Varying a minibinder against a MerR family regulator

The target is a MerR family transcriptional regulator from Actinomycetes: MGLPSDRLSIGDVASSIGLSVHALRYFEREGLLLRPIERAGSKHRMYDASDVDWLLLINRFRESGMPIATIRQFAQLVRSGPGNEADRLQILRAHEAAIEQKIATLRENLDVIRTKVAIYADHVAHGTAVGVWSPRPSSQQEDDERSRGETHDGSKEKES

The starting design is a 70-residue minibinder: MSIEEDKRLGEKYKKEYPEQYAEFMKTGGPKFVNDPDDDDGDSDDEKLLDAYVAFLFFMKDKGYLNEEIK

Backbone model:
């Protein structure tokens, strides 16, 4: 199936932007595109560079948590032509605030992890890791052998 | 997102959220049935994956996955 050299198949677009063809079809069916996608005589979808640029943008909106209905509203504003940039900005500012909140939460989580990293790195560097997870000779420590400590790693991953 | 991951998550959430899957199918579903322009890889497997991807988007938009999305 030959496409013009300035057109991309749905598989090519999916590969280039890191989405599945299924996500691209979903975007189209949900009314998120700026225009109907052209079809070759064989009915295969033909995308151009402007289609790809738009798909990259709305995928960023989706990946960062913008609801599909909001993306559709934004697409409708763009399809209406110039003059409504203030309405577009309002959508973008609301989304910016939502992203900033997610970043703040991730930073709090990262700070917790960094504290643990620092503690364990200090233990490893100074040779203190020996006492926490190292087995001991069982001759004098057999009191725990029958109780079989039940740890959370009892949810051990059986990968095979 | 890989095809295998989409399939795995779709099967998982369909099983874990059967009422929400039923809601999804009633209120819109995958919107691909009887579309003669969808012959770009339009096998039964492709339709299933299209449906799962649409279901995952539905779950996220409705807030049914607002906690631990793994």

The site centres on a target helix bearing H22, R25, Y26, R29 and E30, with R39 and R45 in a loop and R62 and I68 further along the chain. The binder meets it mainly through helix 3 and an acidic loop. Structures and effects on binding alike are computed from a predicted interface, not measured. Each variant is built on and compared with the best design so far, called the template.

The first variant combines D6G, D50P and V53L. Binder D6 grazes target S20, and V53 rests on target H22. Binder D50 hydrogen bonds to that histidine and forms salt bridges with target R25 and R29. The variant ranks far lower, with no reliable placement on the target. Proline inside helix 3 could disrupt both backbone and salt bridges, although its effect is not isolated.

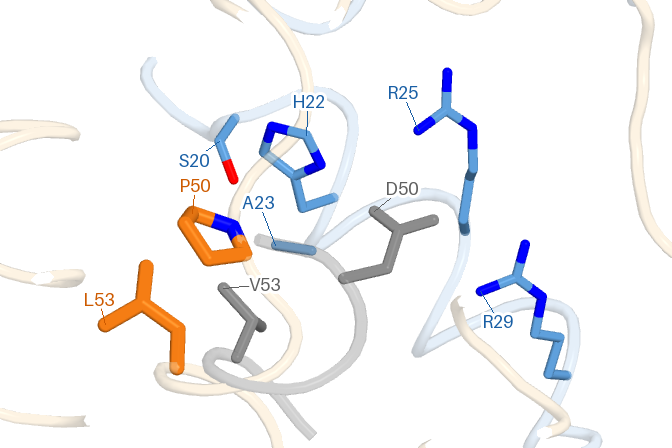
D50P and V53L are overlaid on the template's pose near target H22, R25 and R29, with old side chains gray, new ones orange and target residues blue. Dashes in these pictures mark polar contacts in a single prediction; the discussion ignores those that don't recur across predictions.

Next come K31R, G41W and F57G. Binder K31 touches target R29 and pairs with E30, binder G41 skims target R25, and F57 lies against target Y26, F27 and R62. The set is predicted to be strongly deleterious, and the binding mode becomes uncertain. Losing the phenyl ring plausibly leaves a gap, but any of the three may contribute.

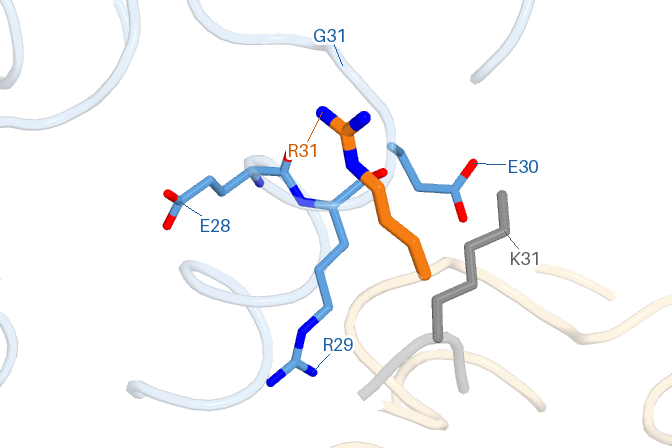
K31R is overlaid on the template's pose beside target R29 and E30.

D61V replaces a helix 3 aspartate that touches target I68 and hydrogen bonds to its backbone. This variant is predicted to bind far worse. No dependable complex emerges; valine's side chain cannot make that bond, and its branching may also sit poorly in a helix.

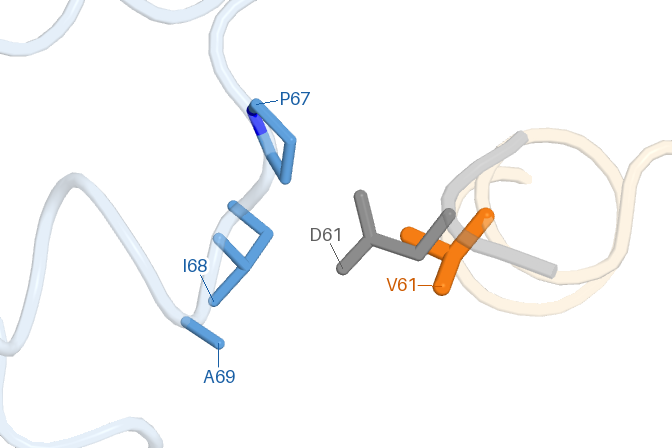
D61V is shown with target P67, I68 and A69.

D61M puts a longer, flexible side chain at the same contact with target I68. It ranks lower, again without a trustworthy pose. Methionine suits helices better than valine, which may explain the smaller penalty, but it is a poor substitute for aspartate as a hydrogen bond acceptor.

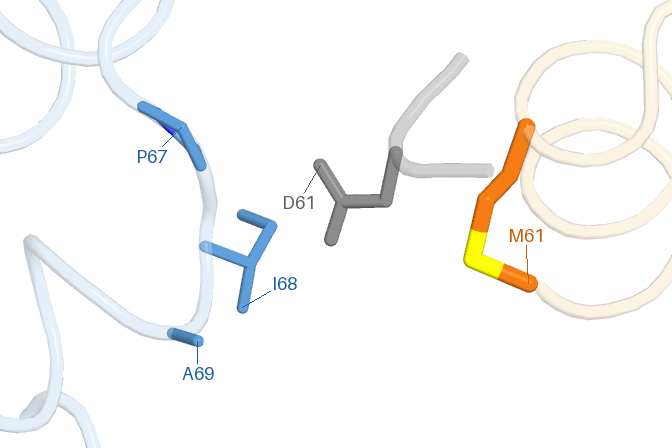
D61M appears beside target P67, I68 and A69.

In helix 1, D6I changes the residue that grazes target S20. The mutation is predicted to be beneficial and enters the template. I6 lies against target H22, probably giving the ring useful nonpolar cover, though binder D50 loses its hydrogen bond there. In the binder's tail, E68 now pairs with target R62, and K70 engages target L19 and S20.

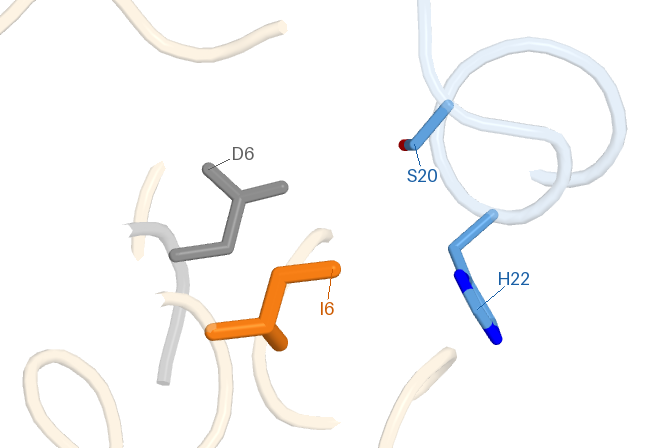
D6I is shown with target S20 and H22.

A54V enlarges a helix 3 residue that sits against target Y26. The result is far inferior by the score and cannot be placed with confidence. The fit against the tyrosine likely leaves no room for two more methyl groups.

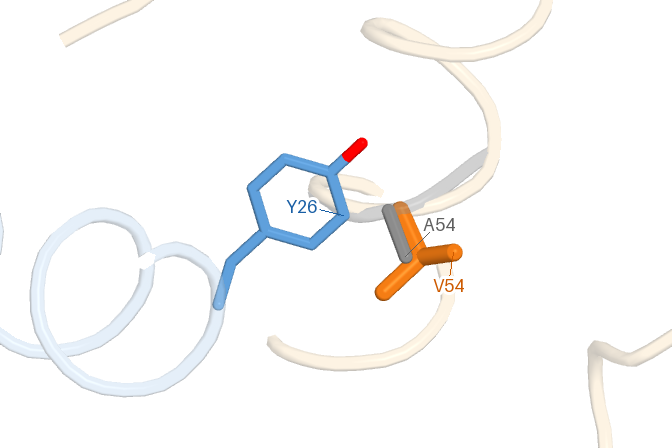
A54V is drawn with target Y26.

Another variant joins D40L, D50M and A54I. Binder D40 forms a salt bridge with target R45, D50 does so with target R25 and R29, and A54 meets target Y26. It ranks far lower, leaving its contacts uncertain. Removing two acids that face arginines and crowding position 54 are both plausible causes.

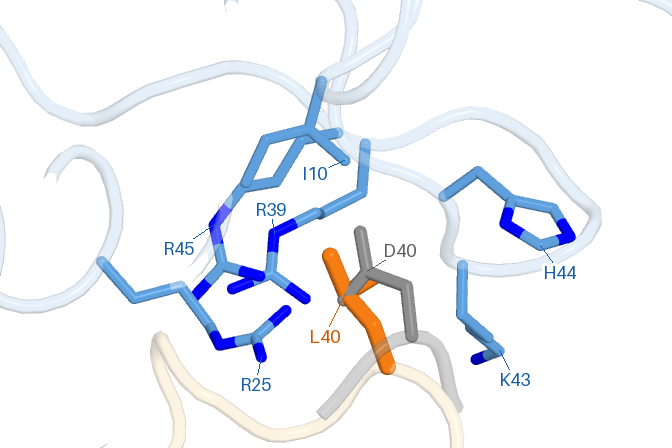
D40L is overlaid on the template's pose near target R25, R39, K43 and R45.

D61W is paired with E68D. In this template, binder D61 only brushes target P67 and I68, while binder E68 pairs with target R62. Binding is predicted to be worse. W61 does settle against those two target residues, and D68 keeps the salt bridge but sits near the like charge of target E63. Repulsion or the loss of aspartate 61 may outweigh the added packing.

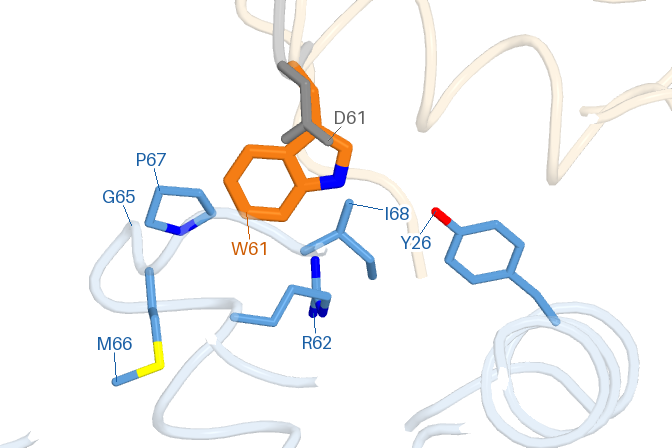
D61W is shown among target Y26, R62, P67 and I68.

In helix 2, G28I and F32Y alter a glycine with no steady target contact and a phenylalanine that leans on target R29. This variant ranks higher and becomes the template. I28 touches target E30, while Y32 contacts target Y26 and R29 and hydrogen bonds to E30. Binder D50 also regains its bond to target H22 as binder E46 loses its own. The new hydroxyl, the extra packing or a steadier helix without glycine could each help.

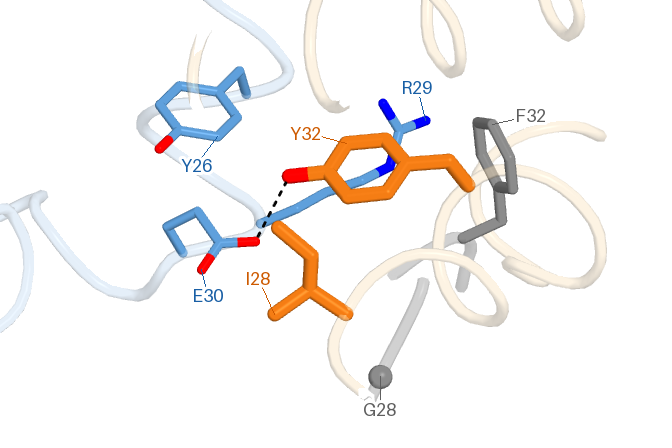
G28I and F32Y appear with target Y26, R29 and E30.

D37Y, F57M and D61Y follow together. Binder D37 skims target R39, F57 contacts target A23, Y26 and R62, and D61 again bonds to the backbone of target I68. The combination is predicted to be highly deleterious and yields no reliable pose. Earlier results cast suspicion on D61Y, without clearing the others.

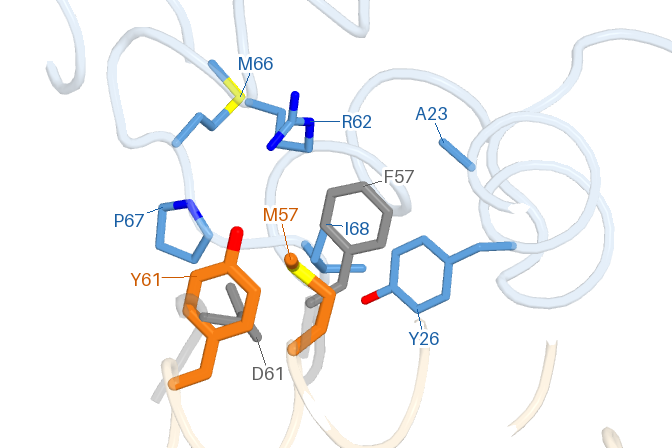
F57M and D61Y are shown near target A23, Y26, R62 and I68.

Y32E, D37S and D61Q change the same two aspartates, along with the tyrosine that meets target Y26, R29 and E30. By the score this variant is far inferior, and its placement is unresolved. Glutamate would remove the ring and bring negative charge toward target E30, while glutamine may fit the backbone bond poorly.

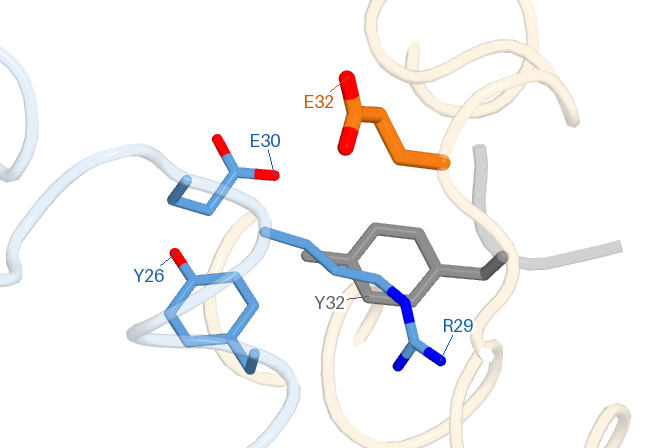
Y32E is overlaid on the template's pose with target Y26, R29 and E30.

D42L alters a loop residue in faint contact with target R25 and R29. It is predicted to bind better and is carried forward. L42 rests against target R25, although binder D38 gives up a salt bridge with target R29. Arginine has a hydrocarbon stem as well as a charged tip, so leucine may serve better here than a loosely placed acid.

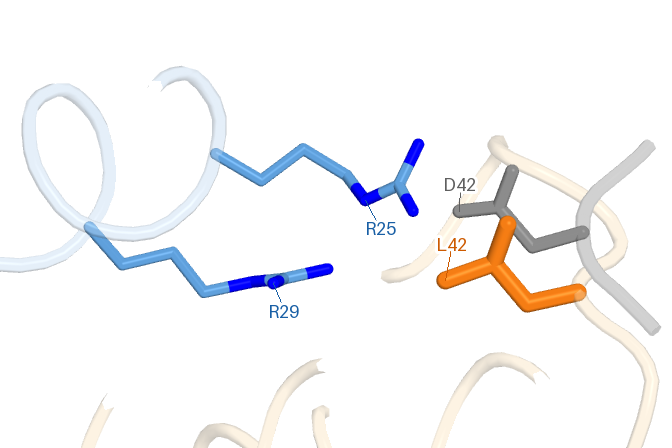
D42L is drawn beside target R25 and R29.

I3K, D35P and D45Y change three binder residues that lack steady target contacts. The variant is superior by the score, and all three join the template. K3 just reaches target H22, P35 grazes target R29, and Y45 stays unengaged, so direct contacts explain little. The acidic loop rearranges its partners: binder D38 engages target R39, binder D39 pairs with target R29, and binder D40 loses its arginine salt bridges. Proline may favor this arrangement, but it is not tested alone.

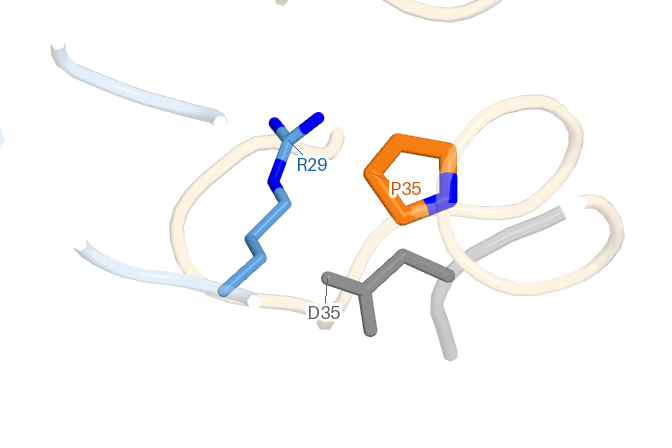
D35P is shown with target R29.

In the binder's tail, I69W replaces a residue whose backbone hydrogen bonds to target R62. The mutation is predicted to be neutral, and the template keeps I69. W69 makes the same bond, which presumably depends little on this side chain swap.

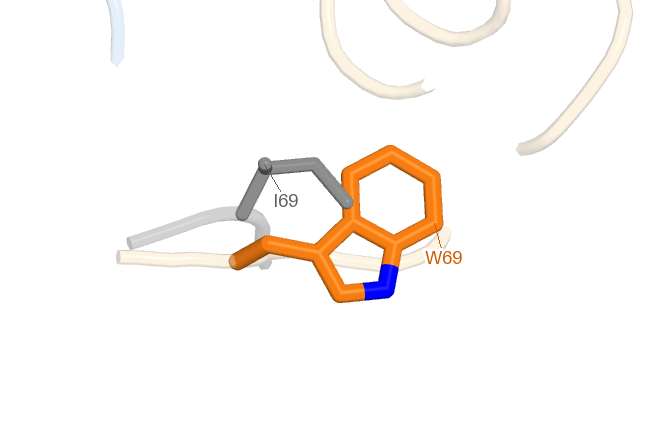
I69W is shown with no target residue near enough to draw.

F57M on its own changes the contact with target A23, Y26 and R62. It ranks about level with the template, which retains F57. Methionine touches the same residues, suggesting that hydrophobic bulk matters more than aromaticity. This also points toward D37Y or D61Y in the earlier triple, though the template has since changed.

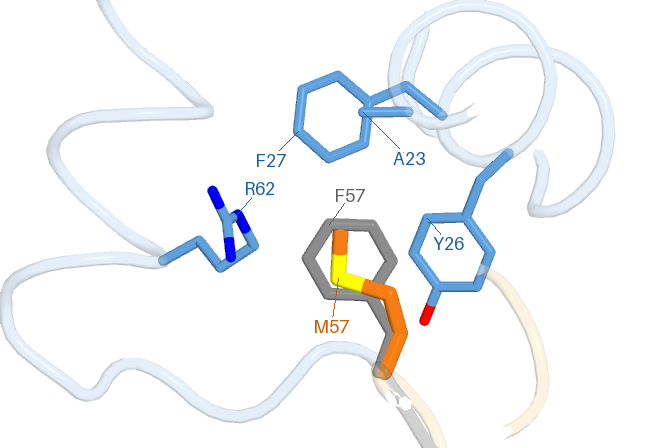
F57M appears among target A23, Y26, F27 and R62.

L42Y, E46H and I69E come as a set. Binder L42 rests on target R25, E46 forms a salt bridge with that arginine, and I69 bonds to target R62. The variant ranks lower. Y42 keeps its contact, but H46 trades the salt bridge for packing against target H22, which binder I6 no longer covers, and E69 disengages. These losses probably outweigh the new contact, though no single mutation can be blamed.

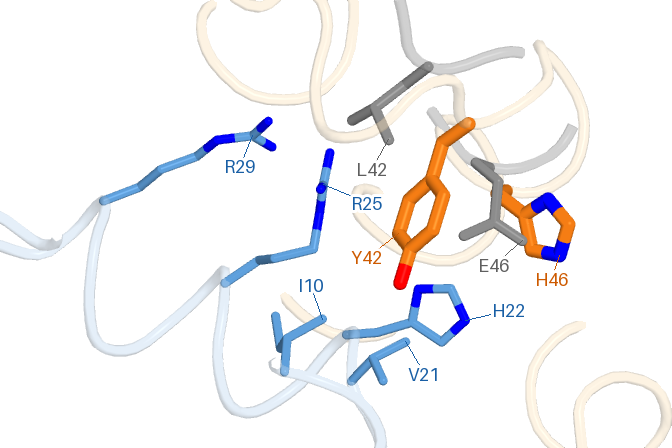
L42Y and E46H are shown near target H22, R25 and R29.

The best design overall carries I3K, D6I, G28I, F32Y, D35P, D42L and D45Y, ranks far higher than the start and has a confidently predicted interface: MSKEEIKRLGEKYKKEYPEQYAEFMKTIGPKYVNPPDDDDGLSDYEKLLDAYVAFLFFMKDKGYLNEEIK

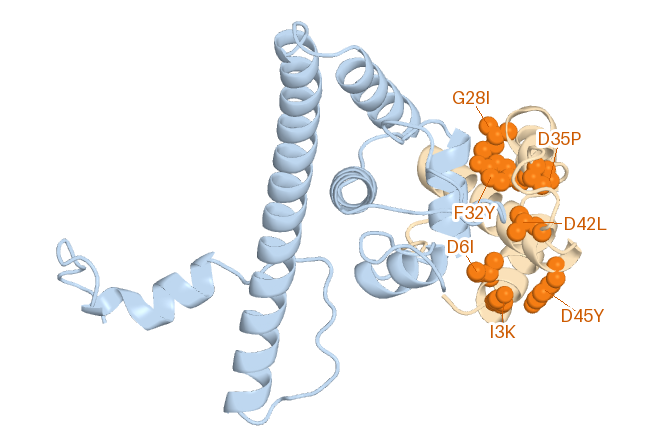
The whole final complex shows the target in pale blue and the binder in pale orange, with side chains that differ from the start as orange spheres.

Against this target, the predictions favor well-placed acids surrounded by close packing. Binder D39, E46 and D50 meet the target's arginines, and D61 bonds to the backbone of target I68. Nonpolar side chains suit binder positions 6, 49 and 53 around target H22, and position 42 against target R25. Target Y26 is best matched by a small alanine at binder position 54 and phenylalanine or methionine at 57, while binder I28, K31 and Y32 together engage target E30.

The predictions disfavor enlarging A54 or replacing D61. With less certainty, because those mutations come in groups, they also argue against proline in helix 3, glycine at 57, removing acids that pair with arginines, and placing negative charge closer to target E30 or E63.